Client: The target is a DUF2922 domain-containing protein from Bacillota: MITKRLELIFQNAAGNRSTLAVIDPRENLTEAEVRAAMELILAKNIFTSPGGDLVAIVGARIVTREVTDIIAA

The starting nanobody, numbered sequentially along its chain, is: EVQLVESGGGLVQAGGSLRLSCAASGFTFSDNIMGWYRQAPGKQRVVVASILINGTTYYSNSVKGRFTISRDNAKNTVYLQMNSLKPEDTAVYYCAKDNIFSFLARYADPDYWGQGTQVTVSS

Modelled complex:
């Protein structure tokens, strides 16, 4: 079984990292599309974190998990 | 009250074209992500195309190169130009007021939907 999540990594007002996750992201997302969405998140100021509002983009990544059963249940 | 009213659906021969329109009201149109979704009989409603505030677009692989989403902020209207239509494109097409997660996710949950407009492509 293969699962994917898109991790959007921001800096918050306290200077720490805060990550928002998107489960089952769209196929073939580009840097431009992801950056545009992250910039919109910052501009709308619609999310916050324990360290305060999100203030900057740090990065984004696709995390892929693959589970292969060696002994089937 | 958010209202999304689709129009432009109909019956068309394979290889033909249709242009869908969606008139939006009840929210600041220019500040919102808009999308088109479709639902074939007995299937889930799936994303077709999305358009961000800055004009960035996304298309599902099944329609890329054939469909074009656009918006007119002065008329509070989003469009879907559908070219080279195939029988597989037969569905009810829904306009949606999307959100950022709906834009990034494969199976989106937009904020609001319209009532839909039927598109039927005959072979």
């Amino acid at each position: 079984m293969i699962t994917k999540r898109l991790e959007l990594i921001f800096q918050n007002a306290a200077g720490n990292r805060s990550t928002l996750a998107v489960i089952d992201p769209r196929e073939n997302l580009t840097e431009a599309e992801v950056r545009a969405a992250m910039e919109l998140i910052l501009a709308k100021n619609i999310f916050t974190s324990p360290g305060g509002d999100l203030v900057a983009i740090v990065g984004a990544r696709i995390v892929t998990r693959e589970v292969t059963d060696i002994i089937a249940a | 009250e958010v209202q999304l009213v689709e129009s432009g659906g109909g019956l068309v021969q394979a290889g033909g074209s249709l242009r869908l329109s969606c008139a939006a009201s009840g929210f600041t149109f220019s500040d919102n992500i808009m999308g088109w979704y479709r639902q074939a009989p007995g299937k889930q409603r799936v994303v077709v195309a999305s358009i961000l505030i800055n004009g960035t677009t996304y298309y599902s692989n099944s329609v890329k190169g054939r469909f074009t989403i656009s918006r007119d902020n002065a008329k509070n209207t989003v469009y879907l130009q559908m070219n080279s239509l195939k029988p597989e494109d037969t569905a009810v097409y829904y306009c949606a007021k999307d959100n950022i997660f709906s834009f990034l996710a494969r199976y989106a949950d937009p904020d609001y939907w319209g009532q839909g407009t039927q598109v039927t492509v005959s072979s």

Consultant: The structures and binding effects, however plausible, are computed rather than measured.

Client: Does swapping the binder's phenylalanines 101 and 103 to isoleucine improve or worsen binding?

Consultant: It is predicted to worsen it. In the starting CDR3 loop, Phe101 rests against target Val22 and Phe47, and Phe103 against target Glu33 and Ala37. With isoleucines, no reliable complex emerges, perhaps because branched chains cannot replace broad rings.

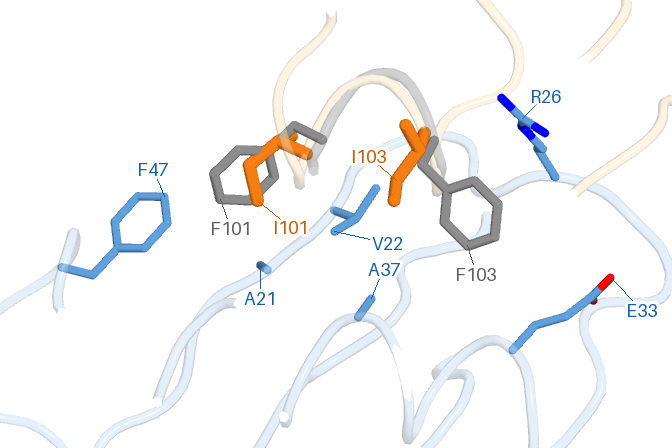
Phenylalanines 101 and 103 to isoleucine, with old side chains gray, new ones orange, and target residues including Val22, Ala37 and Phe47 blue. These views use one predicted model apiece and draw its polar contacts as dashes; the text counts only contacts that most of the models share.

Client: I only have budget for improvements. Does tyrosine 58 to leucine with arginine 106 to threonine qualify?

Consultant: It doesn't; predicted binding is flat. In CDR2, Leu58 keeps target Arg26 and adds Leu29 and Glu33, while Thr106 in CDR3 hydrogen-bonds to the target backbone at Asp24 and Pro25. Contacts lost by binder Thr56, Ser102 and Phe103 may offset this. The start remains the running best.

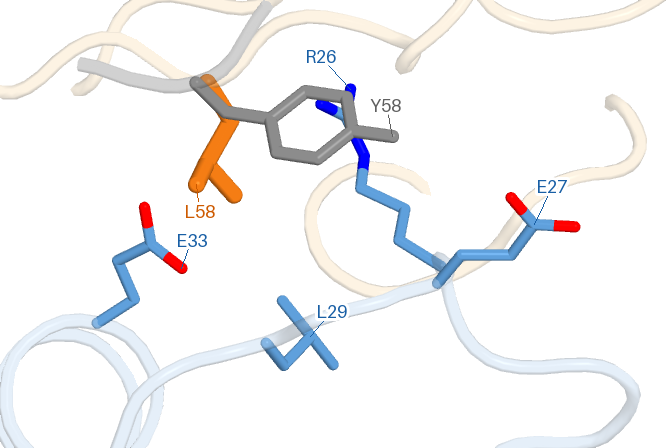
Tyrosine 58 to leucine, beside target Arg26, Leu29 and Glu33.

Client: Can I order serine 102 to lysine with alanine 105 to valine without losing binding?

Consultant: No, expect a drop. Both original CDR3 residues hydrogen-bond to target Arg26 through their backbones. The design has no dependable placement, so larger side chains may disturb this turn.

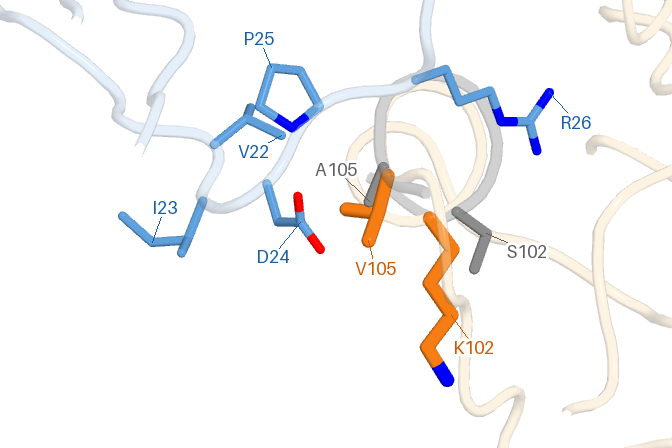
Serine 102 to lysine and alanine 105 to valine, near target Val22 through Arg26.

Client: Is binding preserved, improved or reduced following threonine 57 to alanine and tyrosine 58 to tryptophan?

Consultant: Improved, in the prediction. Trp58 still lies against target Arg26, adds Glu33 and hydrogen-bonds to the Glu27 backbone, as suits a large ring with a donor. Binder position 57 only grazes the target either way, but could contribute. Both swaps enter the running best.

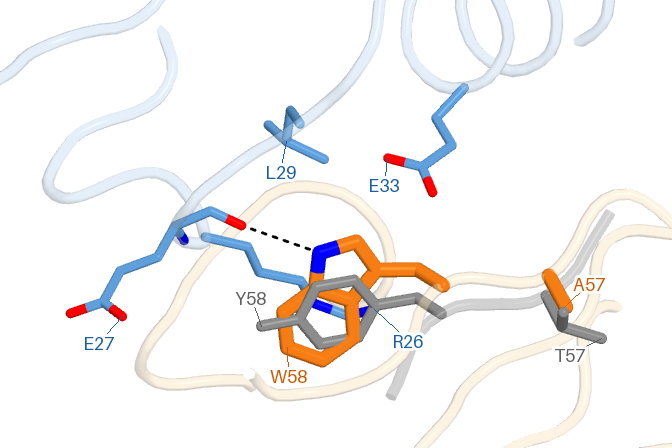
Threonine 57 to alanine and tyrosine 58 to tryptophan, beside target Arg26, Glu27 and Glu33.

Client: If we introduce leucine 52 to glutamine and tryptophan 58 to proline, should the binder improve?

Consultant: No, expect a decline. Gln52 in CDR2 trades packing against target Ala36 for a bond to its backbone and contact with Leu40. Pro58 loses the bond to target Glu27, and binder Ser102 and Ala105 release target Arg26, suggesting the disturbance spreads into CDR3.

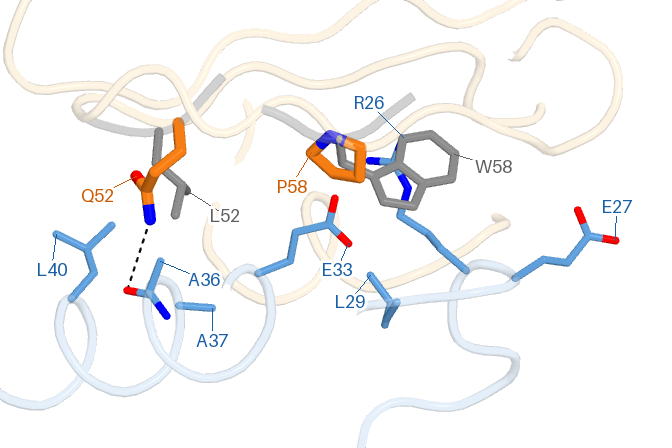
Leucine 52 to glutamine and tryptophan 58 to proline, with target Arg26, Glu27, Ala36 and Leu40.

Client: Is threonine 56 to tyrosine with alanine 105 to tyrosine predicted to bind more strongly?

Consultant: No, it is predicted to bind far more weakly. Binder Thr56 sits against target Glu33 and Ala36, and Ala105 bonds to target Arg26. The tyrosines yield no credible complex, possibly through crowding at either site.

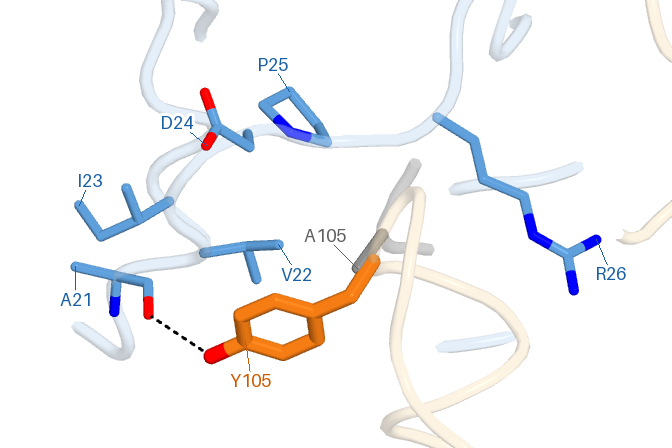
Alanine 105 to tyrosine, near target Ala21 through Arg26.

Client: Does tryptophan 58 to phenylalanine help or hurt?

Consultant: It hurts predicted binding greatly, leaving no reliable placement. Phenylalanine cannot make tryptophan's hydrogen bond to target Glu27. That is at most a partial explanation, since leucine is tolerated in an earlier paired design.

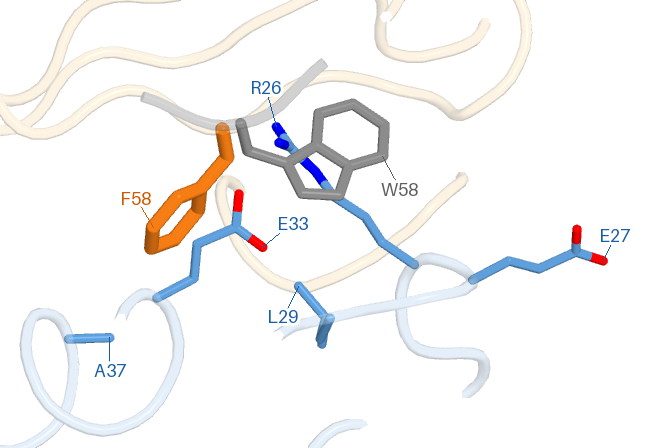
Tryptophan 58 to phenylalanine, beside target Arg26, Glu27 and Glu33.

Client: Does serine 50 to tyrosine with tryptophan 58 to methionine merit my budget?

Consultant: It doesn't; computed binding falls steeply. The swaps remove CDR2 side chains that hydrogen-bond to target Arg26 and Glu27. No trustworthy complex remains, and either swap could be responsible.

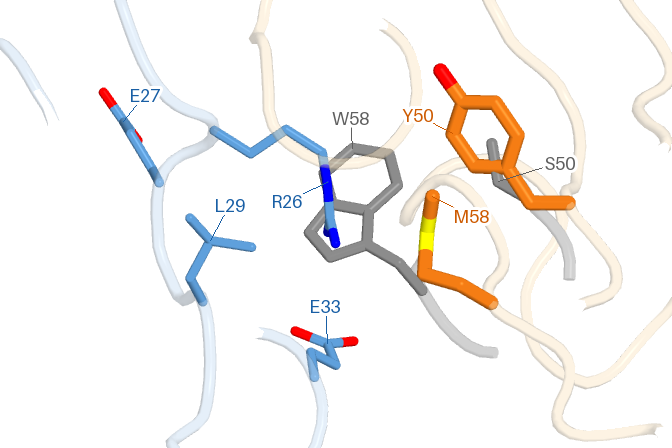
Serine 50 to tyrosine and tryptophan 58 to methionine, near target Arg26 and Glu27.

Client: Can I safely order phenylalanine 103 to leucine?

Consultant: No, expect a large loss. Binder Phe103 covers Glu33 and Ala37 on the target helix while its backbone bonds to target Arg26. Leucine gives no convincing fit, suggesting that hydrophobicity without the ring is insufficient.

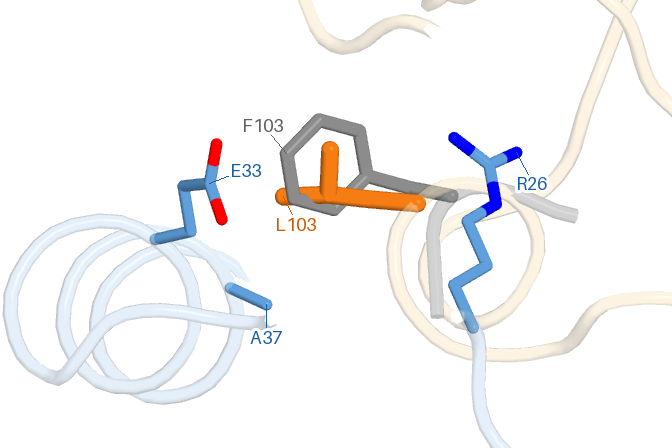
Phenylalanine 103 to leucine, with target Arg26, Glu33 and Ala37.

Client: How does binding fare following leucine 52 to aspartate?

Consultant: It is sharply reduced in the prediction. Binder Leu52 touches target Ala36, whose methyl group offers a charge no partner. The cost of burying aspartate may explain why no reliable complex appears.

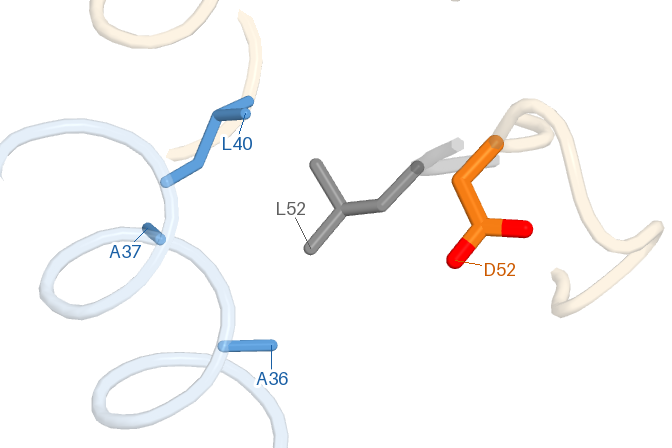
Leucine 52 to aspartate, facing target Ala36, Ala37 and Leu40.

Client: Should we expect improvement from alanine 57 to serine with isoleucine 100 to aspartate?

Consultant: No, expect a decline. Binder position 57 stays peripheral. In CDR3, Asp100 gives up isoleucine's packing against target Ala37, Leu40 and Ile41 for a salt bridge to Lys44 and contact with Ile46. Binder Arg106 also loses its salt bridge to target Asp24. The new charge pair seems poor compensation.

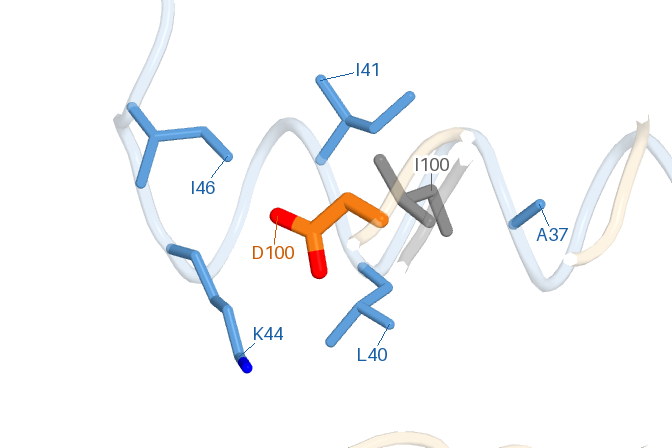
Isoleucine 100 to aspartate, with target Leu40, Ile41, Lys44 and Ile46.

Client: Is serine 102 to phenylalanine with tyrosine 107 to tryptophan predicted to bind more tightly?

Consultant: No, it is modelled as weaker. Phe102 keeps the backbone bond to target Arg26, while Trp107 loses tyrosine's faint touch on target Asp24. The binder even gains bonds to target Asn28, so the contacts don't explain the decline.

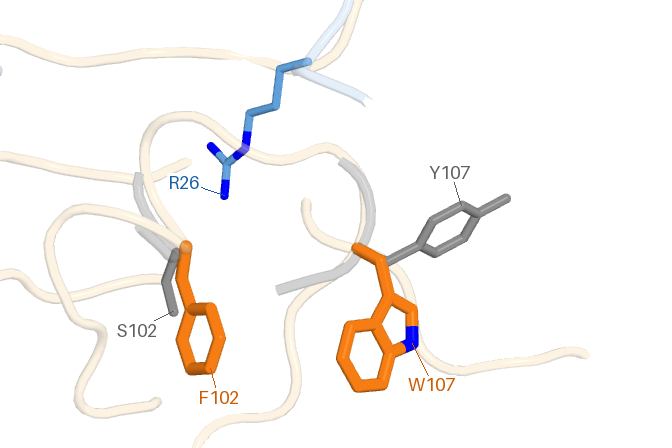
Serine 102 to phenylalanine and tyrosine 107 to tryptophan, with target Arg26.

Client: Does tryptophan 58 to aspartate with phenylalanine 103 to leucine improve or worsen binding?

Consultant: It worsens predicted binding severely. Two rings that contact target Glu33 disappear, and no dependable fit results. Leu103 is damaging alone, and Asp58 may add repulsion from that glutamate.

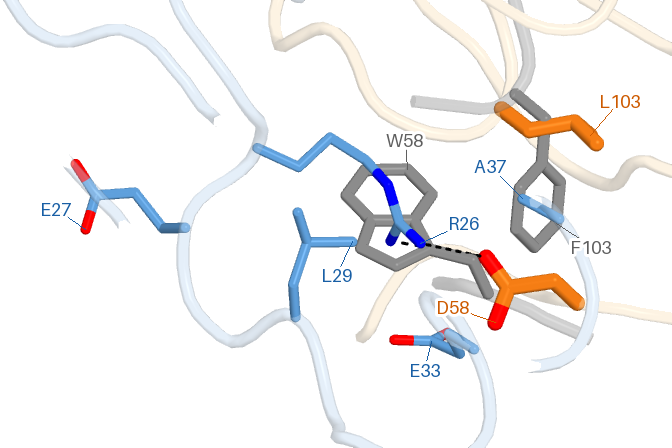
Tryptophan 58 to aspartate and phenylalanine 103 to leucine, near target Arg26, Glu33 and Ala37.

Client: Does phenylalanine 103 to aspartate qualify for my budget?

Consultant: It doesn't; expected binding plunges. The design finds no credible placement, plausibly because it replaces ring packing against target Glu33 and Ala37 with a negative charge beside another.

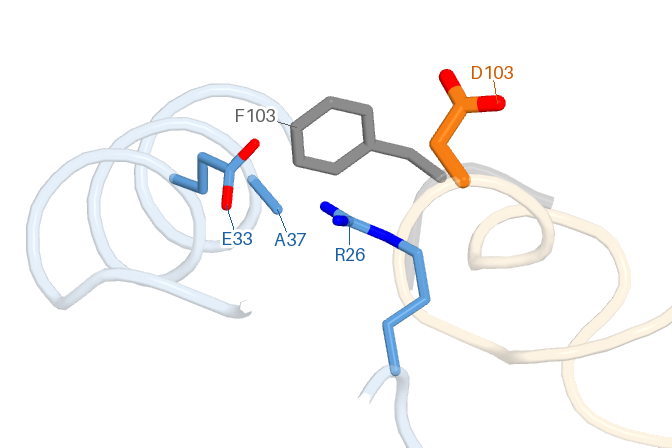
Phenylalanine 103 to aspartate, with target Arg26, Glu33 and Ala37.

Client: Can I order leucine 52 to phenylalanine without worry?

Consultant: No, binding is predicted to drop. The ring reaches beyond target Ala36 to Ala37 and Leu40, but binder Thr56 loses target Ala36, and Arg106 loses its salt bridge to target Asp24. The extra bulk may shift the binder.

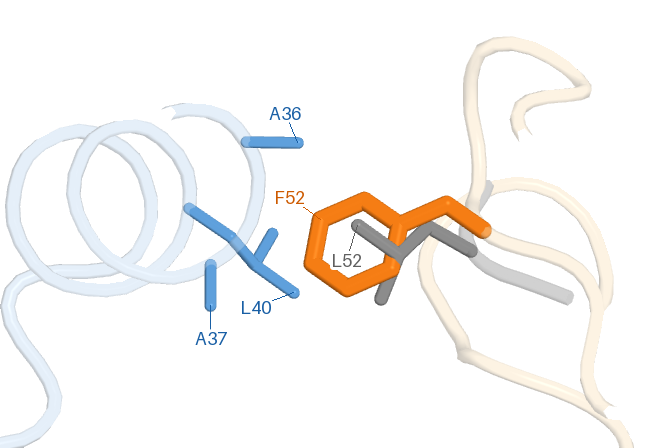
Leucine 52 to phenylalanine, facing target Ala36, Ala37 and Leu40.

Client: Is binding preserved, improved or reduced after arginine 106 to tyrosine?

Consultant: Improved, as modelled. Tyr106 gives up the salt bridge to target Asp24 but keeps their backbone bond, lies along Asp24, Pro25 and Arg26, and hydrogen-bonds to the Glu27 backbone. Binder Phe101 and Tyr107 gain target Leu20 and Ile23 respectively, though Ser50 loses its bond to target Arg26. Broader coverage apparently outweighs the charge pair, and this becomes the running best.

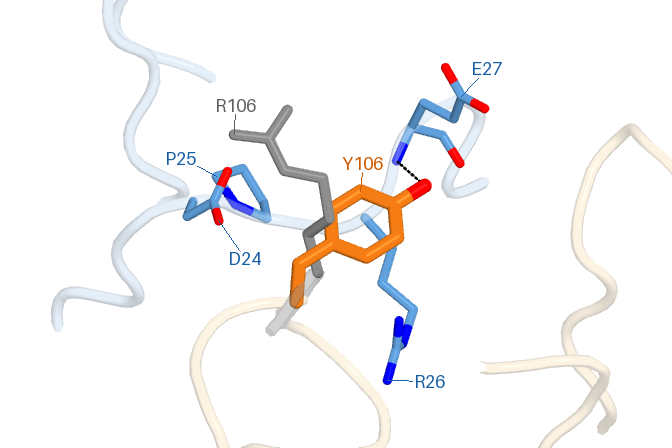
Arginine 106 to tyrosine, along target Asp24 through Glu27.

Client: If we introduce tryptophan 58 to tyrosine and tyrosine 107 to glycine, should the binder improve?

Consultant: Yes, improvement is expected. Tyr58 keeps target Arg26 and Glu33, adds Asn28 and Leu29, and moves its hydrogen bond from Glu27 to Asn28. Binder Tyr59 and Asn61 also engage that asparagine. Gly107 loses target Ile23 but may let CDR3 relax. Neither swap is isolated, and both join the running best.

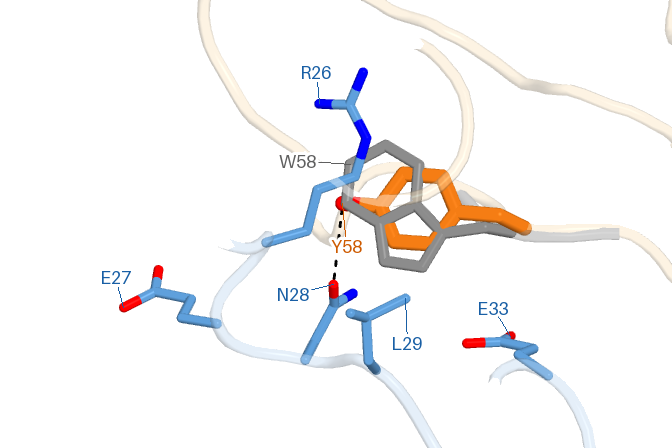
Tryptophan 58 to tyrosine, beside target Arg26, Asn28, Leu29 and Glu33.

Client: Is the alanine 57 to threonine design predicted to bind more strongly?

Consultant: No, its computed binding is weaker. Either residue only brushes target Glu33, yet with threonine, binder Tyr58 loses target Asn28 and Leu52 loses target Ala37. Alanine may help position its CDR2 neighbours, and it stays.

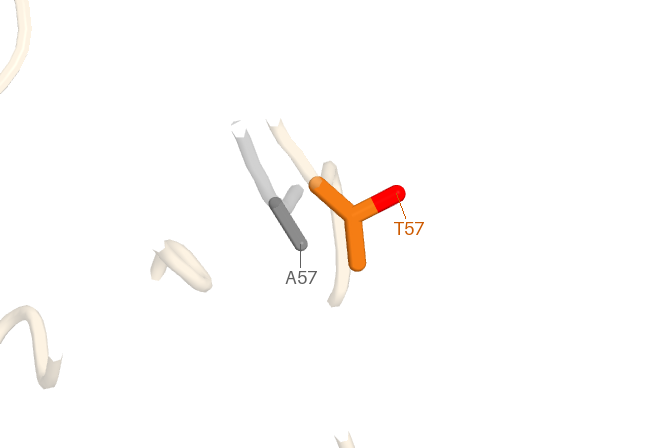
Alanine 57 to threonine, with no target residue close enough to draw.

Client: Which design is best overall?

Consultant: The one combining Ala57, Tyr106 and Gly107 with the original Tyr58, predicted to bind far better than the start: EVQLVESGGGLVQAGGSLRLSCAASGFTFSDNIMGWYRQAPGKQRVVVASILINGTAYYSNSVKGRFTISRDNAKNTVYLQMNSLKPEDTAVYYCAKDNIFSFLAYGADPDYWGQGTQVTVSS

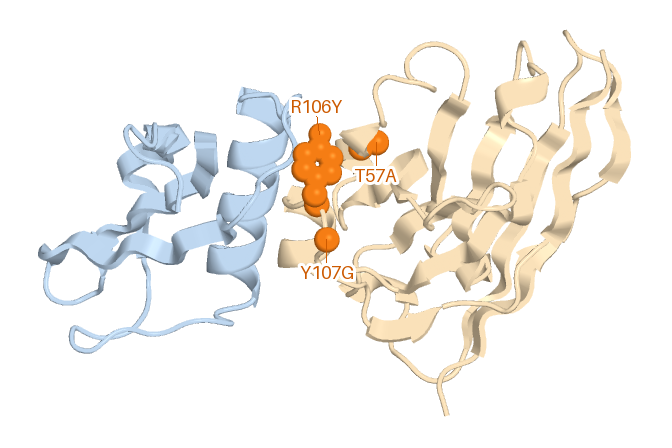
The final complex, with the target pale blue, the binder pale orange and side chains differing from the start as orange spheres.

Client: What does this target want from a binder?

Consultant: The predictions favor a hydrophobic CDR3. Binder Ile100 and Phe103 cover the target helix around Ala37, Phe101 meets target Leu20, Val22 and Phe47, and Leu104 sits among target Leu6, Val22, Leu29 and Ala37. From CDR2, a medium-sized nonpolar Leu52 suits the same helix.

Along the target's Asp24 to Leu29 loop, they favor rings that also hydrogen-bond, at binder positions 58 and 106, while the binder backbone from 102 to 105 holds target Arg26. Alanine is preferred at binder position 57.

In the binder, they argue against aspartate at 52 or 103, losing the ring at 103, and phenylalanine at 52 or 58. Paired swaps suggest, less firmly, avoiding aspartate at 100 and added bulk at 50, 56, 102 and 105.